# Nanobody design against a Noviherbaspirillum NUDIX hydrolase

Target, a NUDIX hydrolase from Noviherbaspirillum sp.: MFKKPAPVSVGIIPSSTPGHIILVERSDGGIALPGGNVDEMEDASAALNREVFEETGLELDVSQWRLFYSAITPHNKLLLFSYYPQPVALPLAFTPNDEVLRVFSAAWNTPLKFPLHETAVQKWSMGAALVPAQPACTETWLQIGEGNADGFRSDDTRHPVRDAA

Starting nanobody, numbered sequentially like the target: QVQLAESGGGLVQPGGSLRLSCSASGGLSSIDLVGWYRQAPGKQRELVASILLQFLPETNYADSVKGRFTISRDNVEKRVYLEMNNLKPEDTAVYYCNAIIGLKFYWGQGTQVTVSS

Modelled complex:
Amino acid sequence: MFKKPAPVSVGIIPSSTPGHIILVERSDGGIALPGGNVDEMEDASAALNREVFEETGLELDVSQWRLFYSAITPHNKLLLFSYYPQPVALPLAFTPNDEVLRVFSAAWNTPLKFPLHETAVQKWSMGAALVPAQPACTETWLQIGEGNADGFRSDDTRHPVRDAA
Amino acid sequence: QVQLAESGGGLVQPGGSLRLSCSASGGLSSIDLVGWYRQAPGKQRELVASILLQFLPETNYADSVKGRFTISRDNVEKRVYLEMNNLKPEDTAVYYCNAIIGLKFYWGQGTQVTVSS
């Protein structure tokens, strides 16, 4: 029986636009991967799929999520990062709510509110087969600020391990 | 279903060491992640350490135990260990093994660790 602090399940969803992932703009103004707390008696994939639906409107196949990275926050909260193996199109419509202002597709290297989300995306983009010896033994901030609009692509952004994405 | 068993708890003086062990009925090959949690009387359960067993091995530690605790796996004995060194009275708790398999959670029954002079 899970009580406080609950683990957090977070998802990387490749967009149908090559080199993009699906992101949310949170009500606090930050851009992040979709995800949320794992509720009591809930497994991590069910939690992730529920939070993704709540935050983005996407109805994904819960059985497809692949856990690939985990981390711990300063408050001892376990973060579980999973990826979706197929590209996903943005929903046609989205209604903002108390937690999410918008859902959008952007380049995978778009700056994110949480450093651990950025680390997870970097690991995913490298194919998860190569974990840097010291990926963030100190803190590392990577900023490639270009065109999180439609059509931004880095010529060098290849994703060697993502299945069909 | 998968059953987890913890062992290695006990009574130890401050500054001492213990090694906790977690085993799974089907071995470790299907497990994605093992976490150690602890719960002291009157407190909330907290994550102590975790090890990702699939992809590349990766370990995480709560700040309160960094440098003192080490989580590891043993493929021969098919166990995950929590080596606890320089134990302090505030480490007194029931320690639980947690396994994640296919993004589902499985828990052991817990083992008591008591650090007292």
């Amino acid at each position: 029986m899970f009580k406080k602090p609950a683990p957090v399940s977070v998802g990387i969803i490749p967009s149908s636009t090559p080199g993009h992932i699906i992101l949310v703009e949170r009500s606090d103004g930050g851009i992040a991967l979709p995800g949320g707390n794992v509720d009591e008696m809930e497994d991590a994939s069910a939690a992730l799929n529920r939070e993704v639906f709540e935050e983005t409107g996407l109805e994904l196949d819960v059985s497809q999520w692949r856990l690939f990275y985990s981390a711990i926050t300063p408050h001892n909260k376990l973060l579980l990062f999973s990826y979706y193996p197929q590209p996903v199109a943005l929903p046609l419509a989205f209604t903002p709510n108390d937690e999410v202002l918008r859902v959008f597709s952007a380049a995978w290297n778009t700056p994110l509110k949480f450093p651990l989300h950025e680390t997870a995306v970097q690991k995913w983009s490298m194919g998860a087969a190569l974990v840097p010896a010291q990926p963030a033994c100190t803190e590392t901030w990577l900023q490639i600020g270009e065109g999180n609009a439609d059509g931004f692509r880095s010529d060098d952004t290849r994703h060697p391990v993502r299945d069909a994405a | 279903q998968v059953q987890l068993a913890e062992s290695g708890g006990g009574l130890v003086q401050p500054g001492g060491s213990l090694r906790l062990s977690c085993s799974a009925s089907g071995g470790l090959s299907s497990i994605d992640l093992v976490g150690w949690y602890r719960q002291a009387p009157g407190k909330q359960r907290e994550l102590v350490a975790s090890i990702l067993l699939q992809f590349l091995p990766e370990t995480n530690y709560a700040d309160s135990v960094k440098g003192r605790f080490t989580i590891s796996r043993d493929n021969v004995e098919k166990r995950v260990y929590l080596e606890m060194n320089n134990l302090k009275p505030e480490d007194t708790a029931v320690y639980y093994c947690n396994a994640i398999i296919g993004l589902k959670f499985y828990w052991g029954q817990g083992t008591q660790v008591t650090v007292s002079s």

All structures and outcomes here were computed, and none was measured experimentally.

## CDR3 and its neighbours

Leu33Gly + Ile100Ser + Phe105Met gave a large predicted loss against the starting design, the first incumbent. The binder's Phe105 had rested against target Phe2, Pro7, Val38, Asp43, Ala44 and Leu80. Its Ile100 also met target Leu80, which Leu33 in CDR1 only grazed. The candidate had no reliable pose, plausibly because so much nonpolar bulk was removed at once.

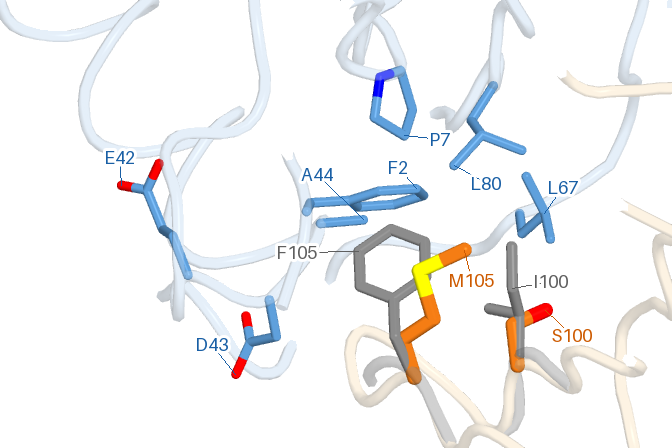
Phe105Met and Ile100Ser near target Phe2, Pro7 and Leu80, with old side chains gray, new ones orange and target residues blue. Here and below, any dashes link polar atoms that lie close in one sampled model; some don't hold up in repeat predictions, and the text doesn't count them.

With Ile100Tyr + Lys104Tyr + Phe105His, the modelled interaction became much weaker. Tyrosine could not keep the salt bridge from the binder's Lys104 to target Asp43, and both side chains facing target Leu80 became more polar. Either change might explain the lack of a dependable pose.

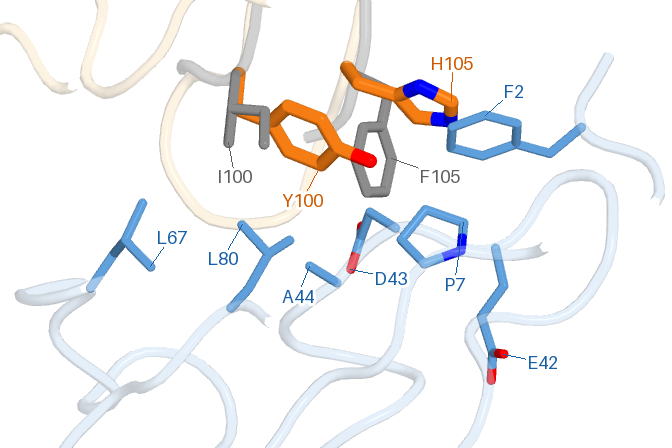
Phe105His and Ile100Tyr beside target Pro7, Ala44 and Leu80.

Leu52Lys + Leu56Met + Phe105Leu was far inferior by the score and could not be placed with confidence. In CDR2, a charge replaced the leucine lying against target Leu67, while Leu56 had no stable contact to lose. Leucine kept binder position 105 hydrophobic, but may have covered less surface than the ring.

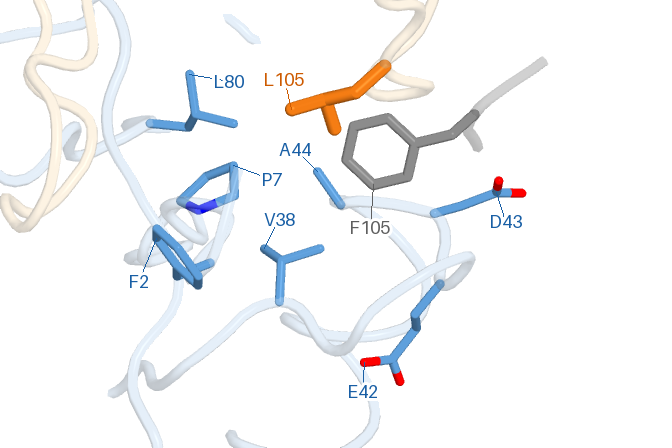
Phe105Leu among target Pro7, Val38, Ala44 and Leu80.

## CDR2 and the backbone contacts

Predicted binding was greatly reduced by Leu52His + Glu58Trp + Leu103His. The binder's Leu52 and Leu103 had both touched target Leu67, and Glu58 had lain against target Tyr69. Leu103 also met target Ala44, Ser45 and Trp65, with a hydrogen bond between its backbone and that of Ala44. No trustworthy pose emerged to show which replacement was responsible.

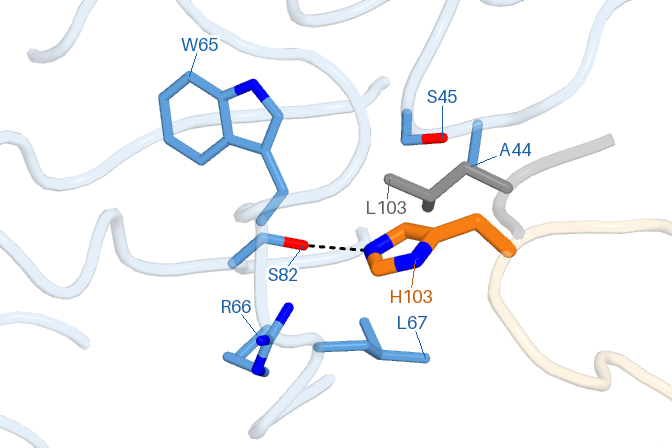
Leu103His near target Ala44, Ser45, Trp65 and Leu67.

Glu58Asn + Thr59Tyr + Leu103His produced a predicted gain and became the incumbent. The binder's Asn58 kept the contact with target Tyr69 and added hydrogen bonds to target Ser70, including its backbone. A short amide, able to both donate and accept, probably suits this strand. Tyr59 made no lasting contact, and His103 kept the backbone bond to target Ala44 but packed only against Ser45.

As the pose shifted, binder Leu52 reached target Phe68 and binder Asn60 gained a bond to target Ser70. The binder's Tyr37, Phe55 and Phe105 lost contact with target Phe2, Phe68 and Asp43, respectively. Histidine at 103 was evidently tolerable, pointing to the CDR2 replacements as the previous candidate's likelier problem.

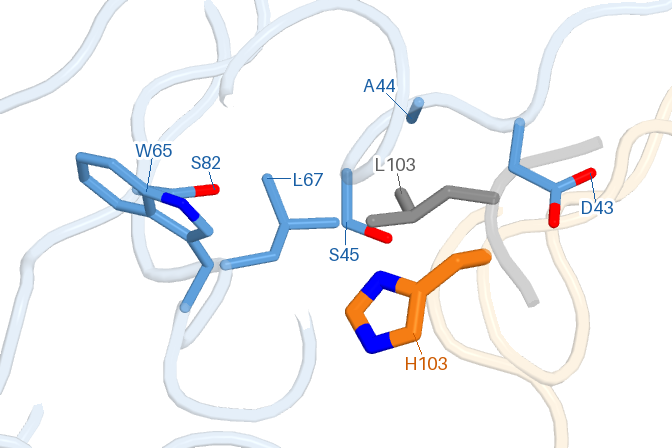
Leu103His with target Ala44, Ser45 and Trp65.

Val34Ile + Leu56Glu strengthened the modelled interaction further and was carried forward. Neither position touched the target consistently, before or after. The pose adjusted, however, and the binder's His103 now leaned on target Trp65 and hydrogen-bonded to its backbone, which a leucine side chain cannot do. Any benefit from the replacements was presumably indirect.

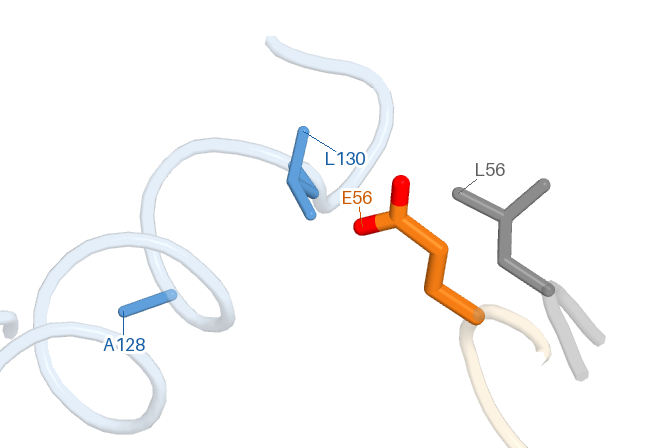
Leu56Glu with target Ala128 and Leu130.

## The CDR2 hydrophobic patch

Leu52Phe + Phe55Val + Glu56Gln left predicted binding essentially unchanged, so the incumbent stayed. The binder's Phe52 covered target Leu67 and Phe68 as leucine had. Its Phe55 had been touching target Phe68 in the incumbent, whereas Val55 met target Ala133 and Gln56 reached target Trp141. In the shifted pose, binder Asp32 and His103 gained packing, but His103 lost its bond to target Trp65. These changes may have cancelled out.

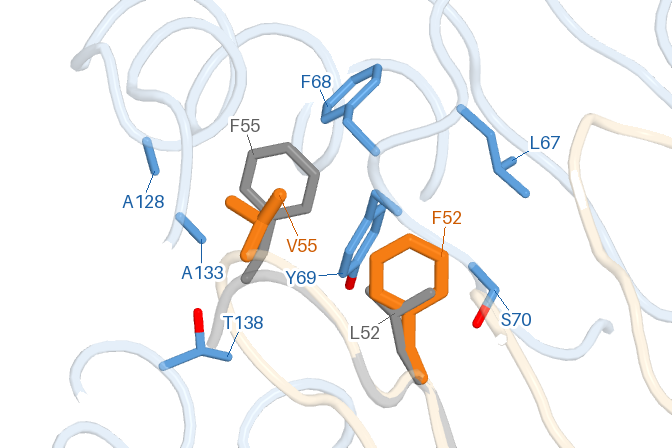
Phe55Val and Leu52Phe near target Leu67, Phe68 and Ala133.

Phe55Ser + Glu56Pro + Lys104Glu was inferior by the score. The binder's Ser55 gave up the contact with target Phe68, and Pro56 added none. Glu104 put a negative charge beside target Asp43, probably turning attraction into repulsion. The binder's Gln54 gained a bond to the backbone of target Phe68, but His103 came away from target Trp65.

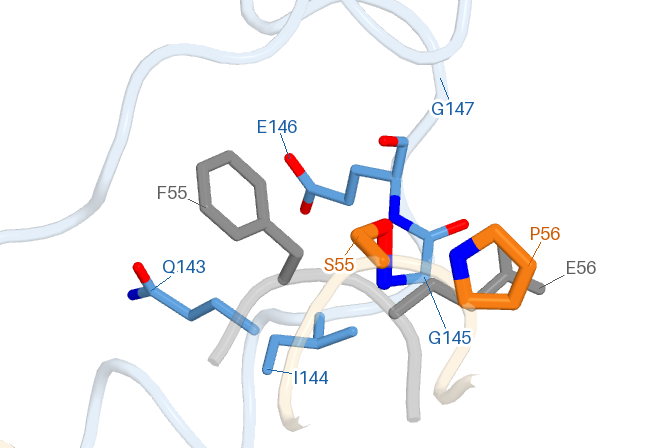
Phe55Ser and Glu56Pro with target residues Gln143 to Gly147.

A large predicted loss followed Leu52Pro + Phe55Tyr + Asn58Phe. The binder took a different pose, with Pro52 only brushing target Leu67 and Phe68, and Tyr55 against target Arg66. Phe58 met target Phe68, Lys123, Trp124 and Gly127, but the hydrogen bonds to target Ser70 were gone. The new nonpolar contacts apparently did not make up for the original arrangement.

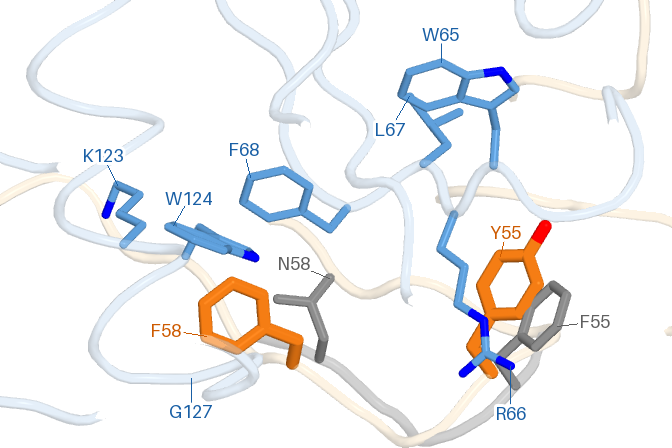
Asn58Phe and Phe55Tyr with target Arg66, Phe68, Lys123 and Trp124.

## The surface around target Pro7 and Leu80

Phe55Ser + Asn58Ser + Phe105Trp made the modelled interaction far weaker, leaving no credible pose. The incumbent's Phe105 sat against target Pro7, Val38, Ala44 and Leu80, where tryptophan may have been too large. The serines also removed the ring facing target Phe68 and the amide bonded to target Ser70.

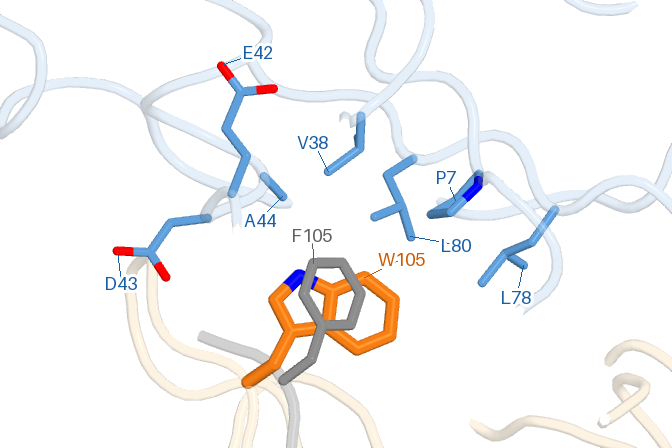
Phe105Trp among target Pro7, Val38, Ala44 and Leu80.

For Leu52Ile + Phe55Leu + Phe105Tyr, predicted binding again fell sharply. These replacements were conservative, yet the binder's placement became uncertain. They reshaped both side chains facing target Phe68 and added a hydroxyl to the ring on the mostly nonpolar surface around target Val38. Exact shape may matter as much as hydrophobicity here.

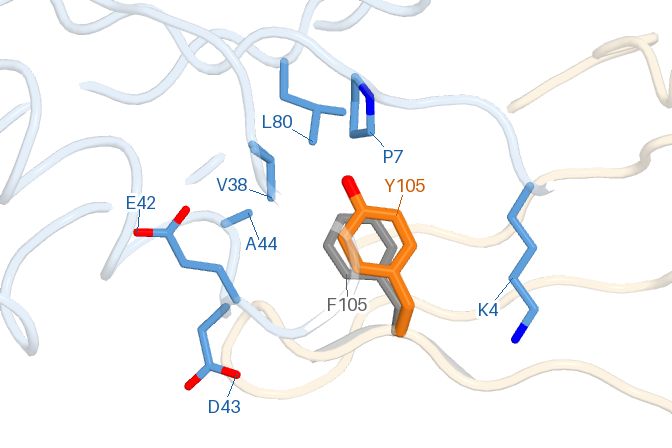
Phe105Tyr beside target Pro7, Val38 and Leu80.

Asp32Ser + Phe105Trp also brought a large predicted loss. Binder position 32 merely skimmed target Leu67 with either side chain. Trp105 kept target Pro7 and Leu80 but lost Val38 and Ala44. In the shifted pose, binder Ile100 left target Leu80, framework Glu46 lost its hydrogen bond to target Asn76, and His103 traded packing on target Ser45 for a hydrogen bond. With so little changing at position 32, a poorly fitting indole was the likelier cause.

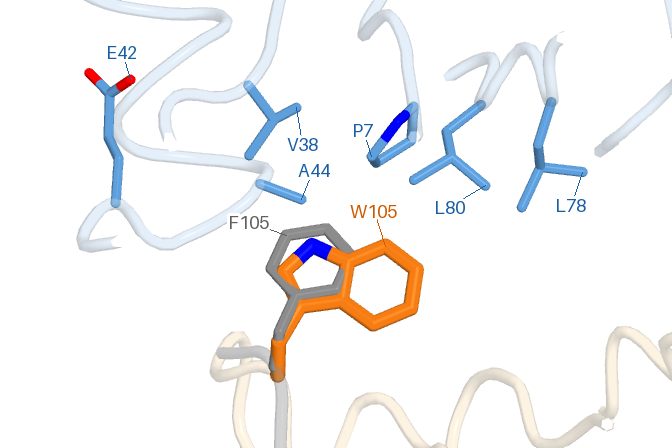
Phe105Trp with target Pro7, Val38, Ala44 and Leu80.

Leu52Phe + Phe55Ile + Phe105Trp was much inferior to the incumbent by the score. The binder's Phe52 retained target Leu67 and Phe68, but Ile55 found no steady partner. Trp105 touched target Lys4, Pro7 and Leu80, again missing Val38 and Ala44. Despite some new packing elsewhere, binder Glu46, Asn58 and His103 each lost a hydrogen bond, to target Asn76, Ser70 and Trp65 respectively. The larger ring may have displaced the binder.

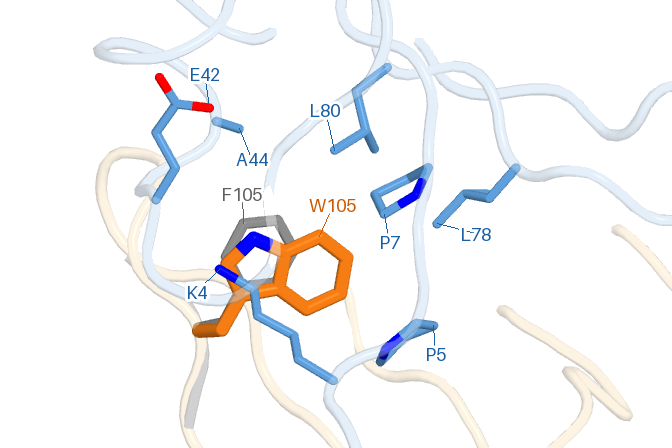
Phe105Trp near target Lys4, Pro7 and Leu80.

## The strand around target Ser70 and the adjoining loops

Leu33Phe + Leu52Pro + Asn58Arg greatly reduced predicted binding and yielded no convincing pose. The binder's Leu33 had lightly touched target Ser70, Leu78 and Leu80, perhaps leaving little room for a ring. Proline removed the leucine covering target Leu67 and Phe68, and arginine was probably too long to reproduce the asparagine's bonds to target Ser70.

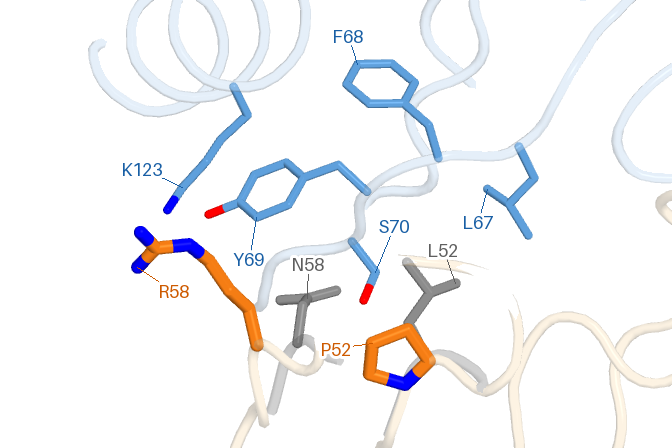
Asn58Arg and Leu52Pro along target residues Leu67 to Ser70.

With Asp32Met + Leu52Phe, the modelled interaction weakened. The binder's Met32 turned a faint contact with target Leu67 into packing, and Phe52 added target Tyr69 to Leu67 and Phe68. The pose moved, though, and binder Asn58 and Asn60 each lost a hydrogen bond to target Ser70. Those bonds seemed worth more than the extra hydrophobic contact.

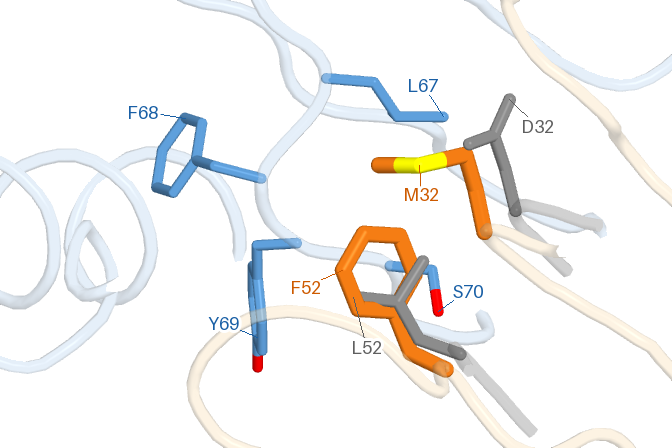
Leu52Phe and Asp32Met beside target Leu67, Phe68 and Tyr69.

Ser50Pro + Ile100Leu resulted in a large predicted loss. The binder's Pro50 pressed on target Leu78, which serine had only grazed, but Leu100 made just faint contact with target Leu67 and Leu80, where isoleucine had packed against Leu80. Binder Asn60 lost a bond to target Ser70, and His103 left target Trp65. Proline may have distorted the base of CDR2, or the altered branching at 100 may have spoiled the fit.

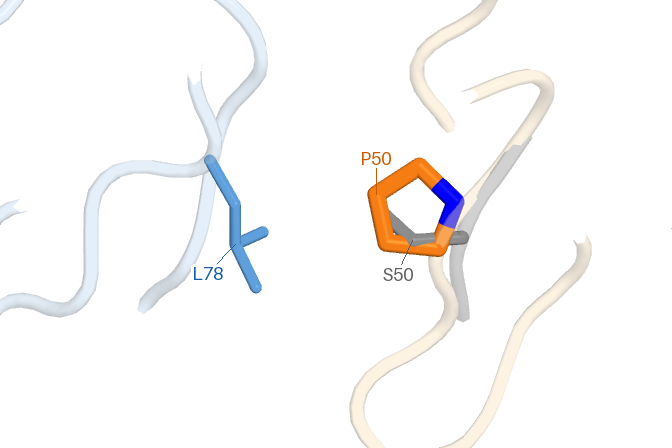
Ser50Pro next to target Leu78.

Pro57Val + Ile101Glu + Gly102Asn improved predicted binding and became the incumbent. None of these binder positions held a steady target contact before or after, so the contacts did not explain the gain.

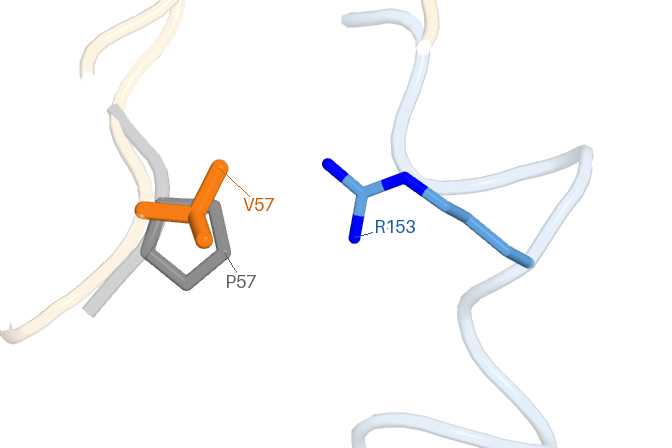
Pro57Val with target Arg153.

## The assembled interface

That candidate was the best overall, far superior to the start by the score, with a confidently predicted interface. It carried Val34Ile + Leu56Glu + Pro57Val + Glu58Asn + Thr59Tyr + Ile101Glu + Gly102Asn + Leu103His.

Final nanobody: QVQLAESGGGLVQPGGSLRLSCSASGGLSSIDLIGWYRQAPGKQRELVASILLQFEVNYNYADSVKGRFTISRDNVEKRVYLEMNNLKPEDTAVYYCNAIENHKFYWGQGTQVTVSS

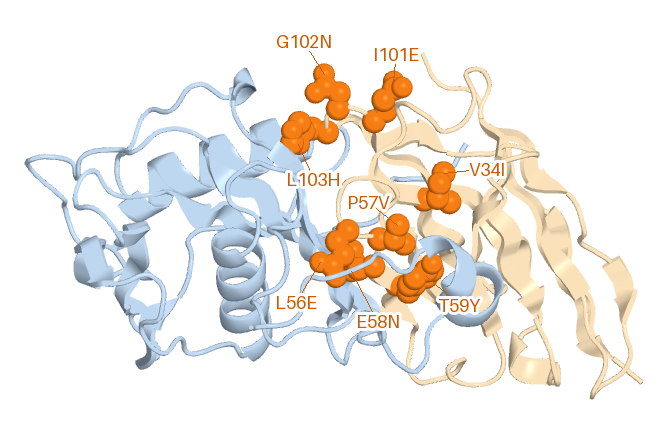
The final complex, with the target pale blue, the binder pale orange and side chains that differ from the start as orange spheres.

No replacement was tried alone, so the preferences at each position remained inferences. In CDR3, the predictions favored phenylalanine at 105 against target Pro7, Val38, Ala44 and Leu80, and isoleucine at 100 against target Leu80. Every candidate that changed either suffered a large predicted loss. They also favored a positive Lys104 opposite target Asp43, and accommodated His103, bonded to the backbones of target Ala44 and Trp65.

In CDR2, they favored small amides at 58 and 60 for target Ser70, with hydrophobic Leu52 and Phe55 around target Phe68. Phe52 and Val55 were tolerated in one combination, without a predicted gain. The framework completed the interface, with binder Arg45 and Trp107 on target Phe2, Glu46 bonded to target Asn76, and Leu47 on target Ile72 and Leu78.

The predictions disfavored tryptophan at binder position 105, an acid at 104, proline or polar residues at 52, bulky residues at 58, and extra packing that cost hydrogen bonds to target Ser70. They left the most room for change at binder positions with no steady target contact.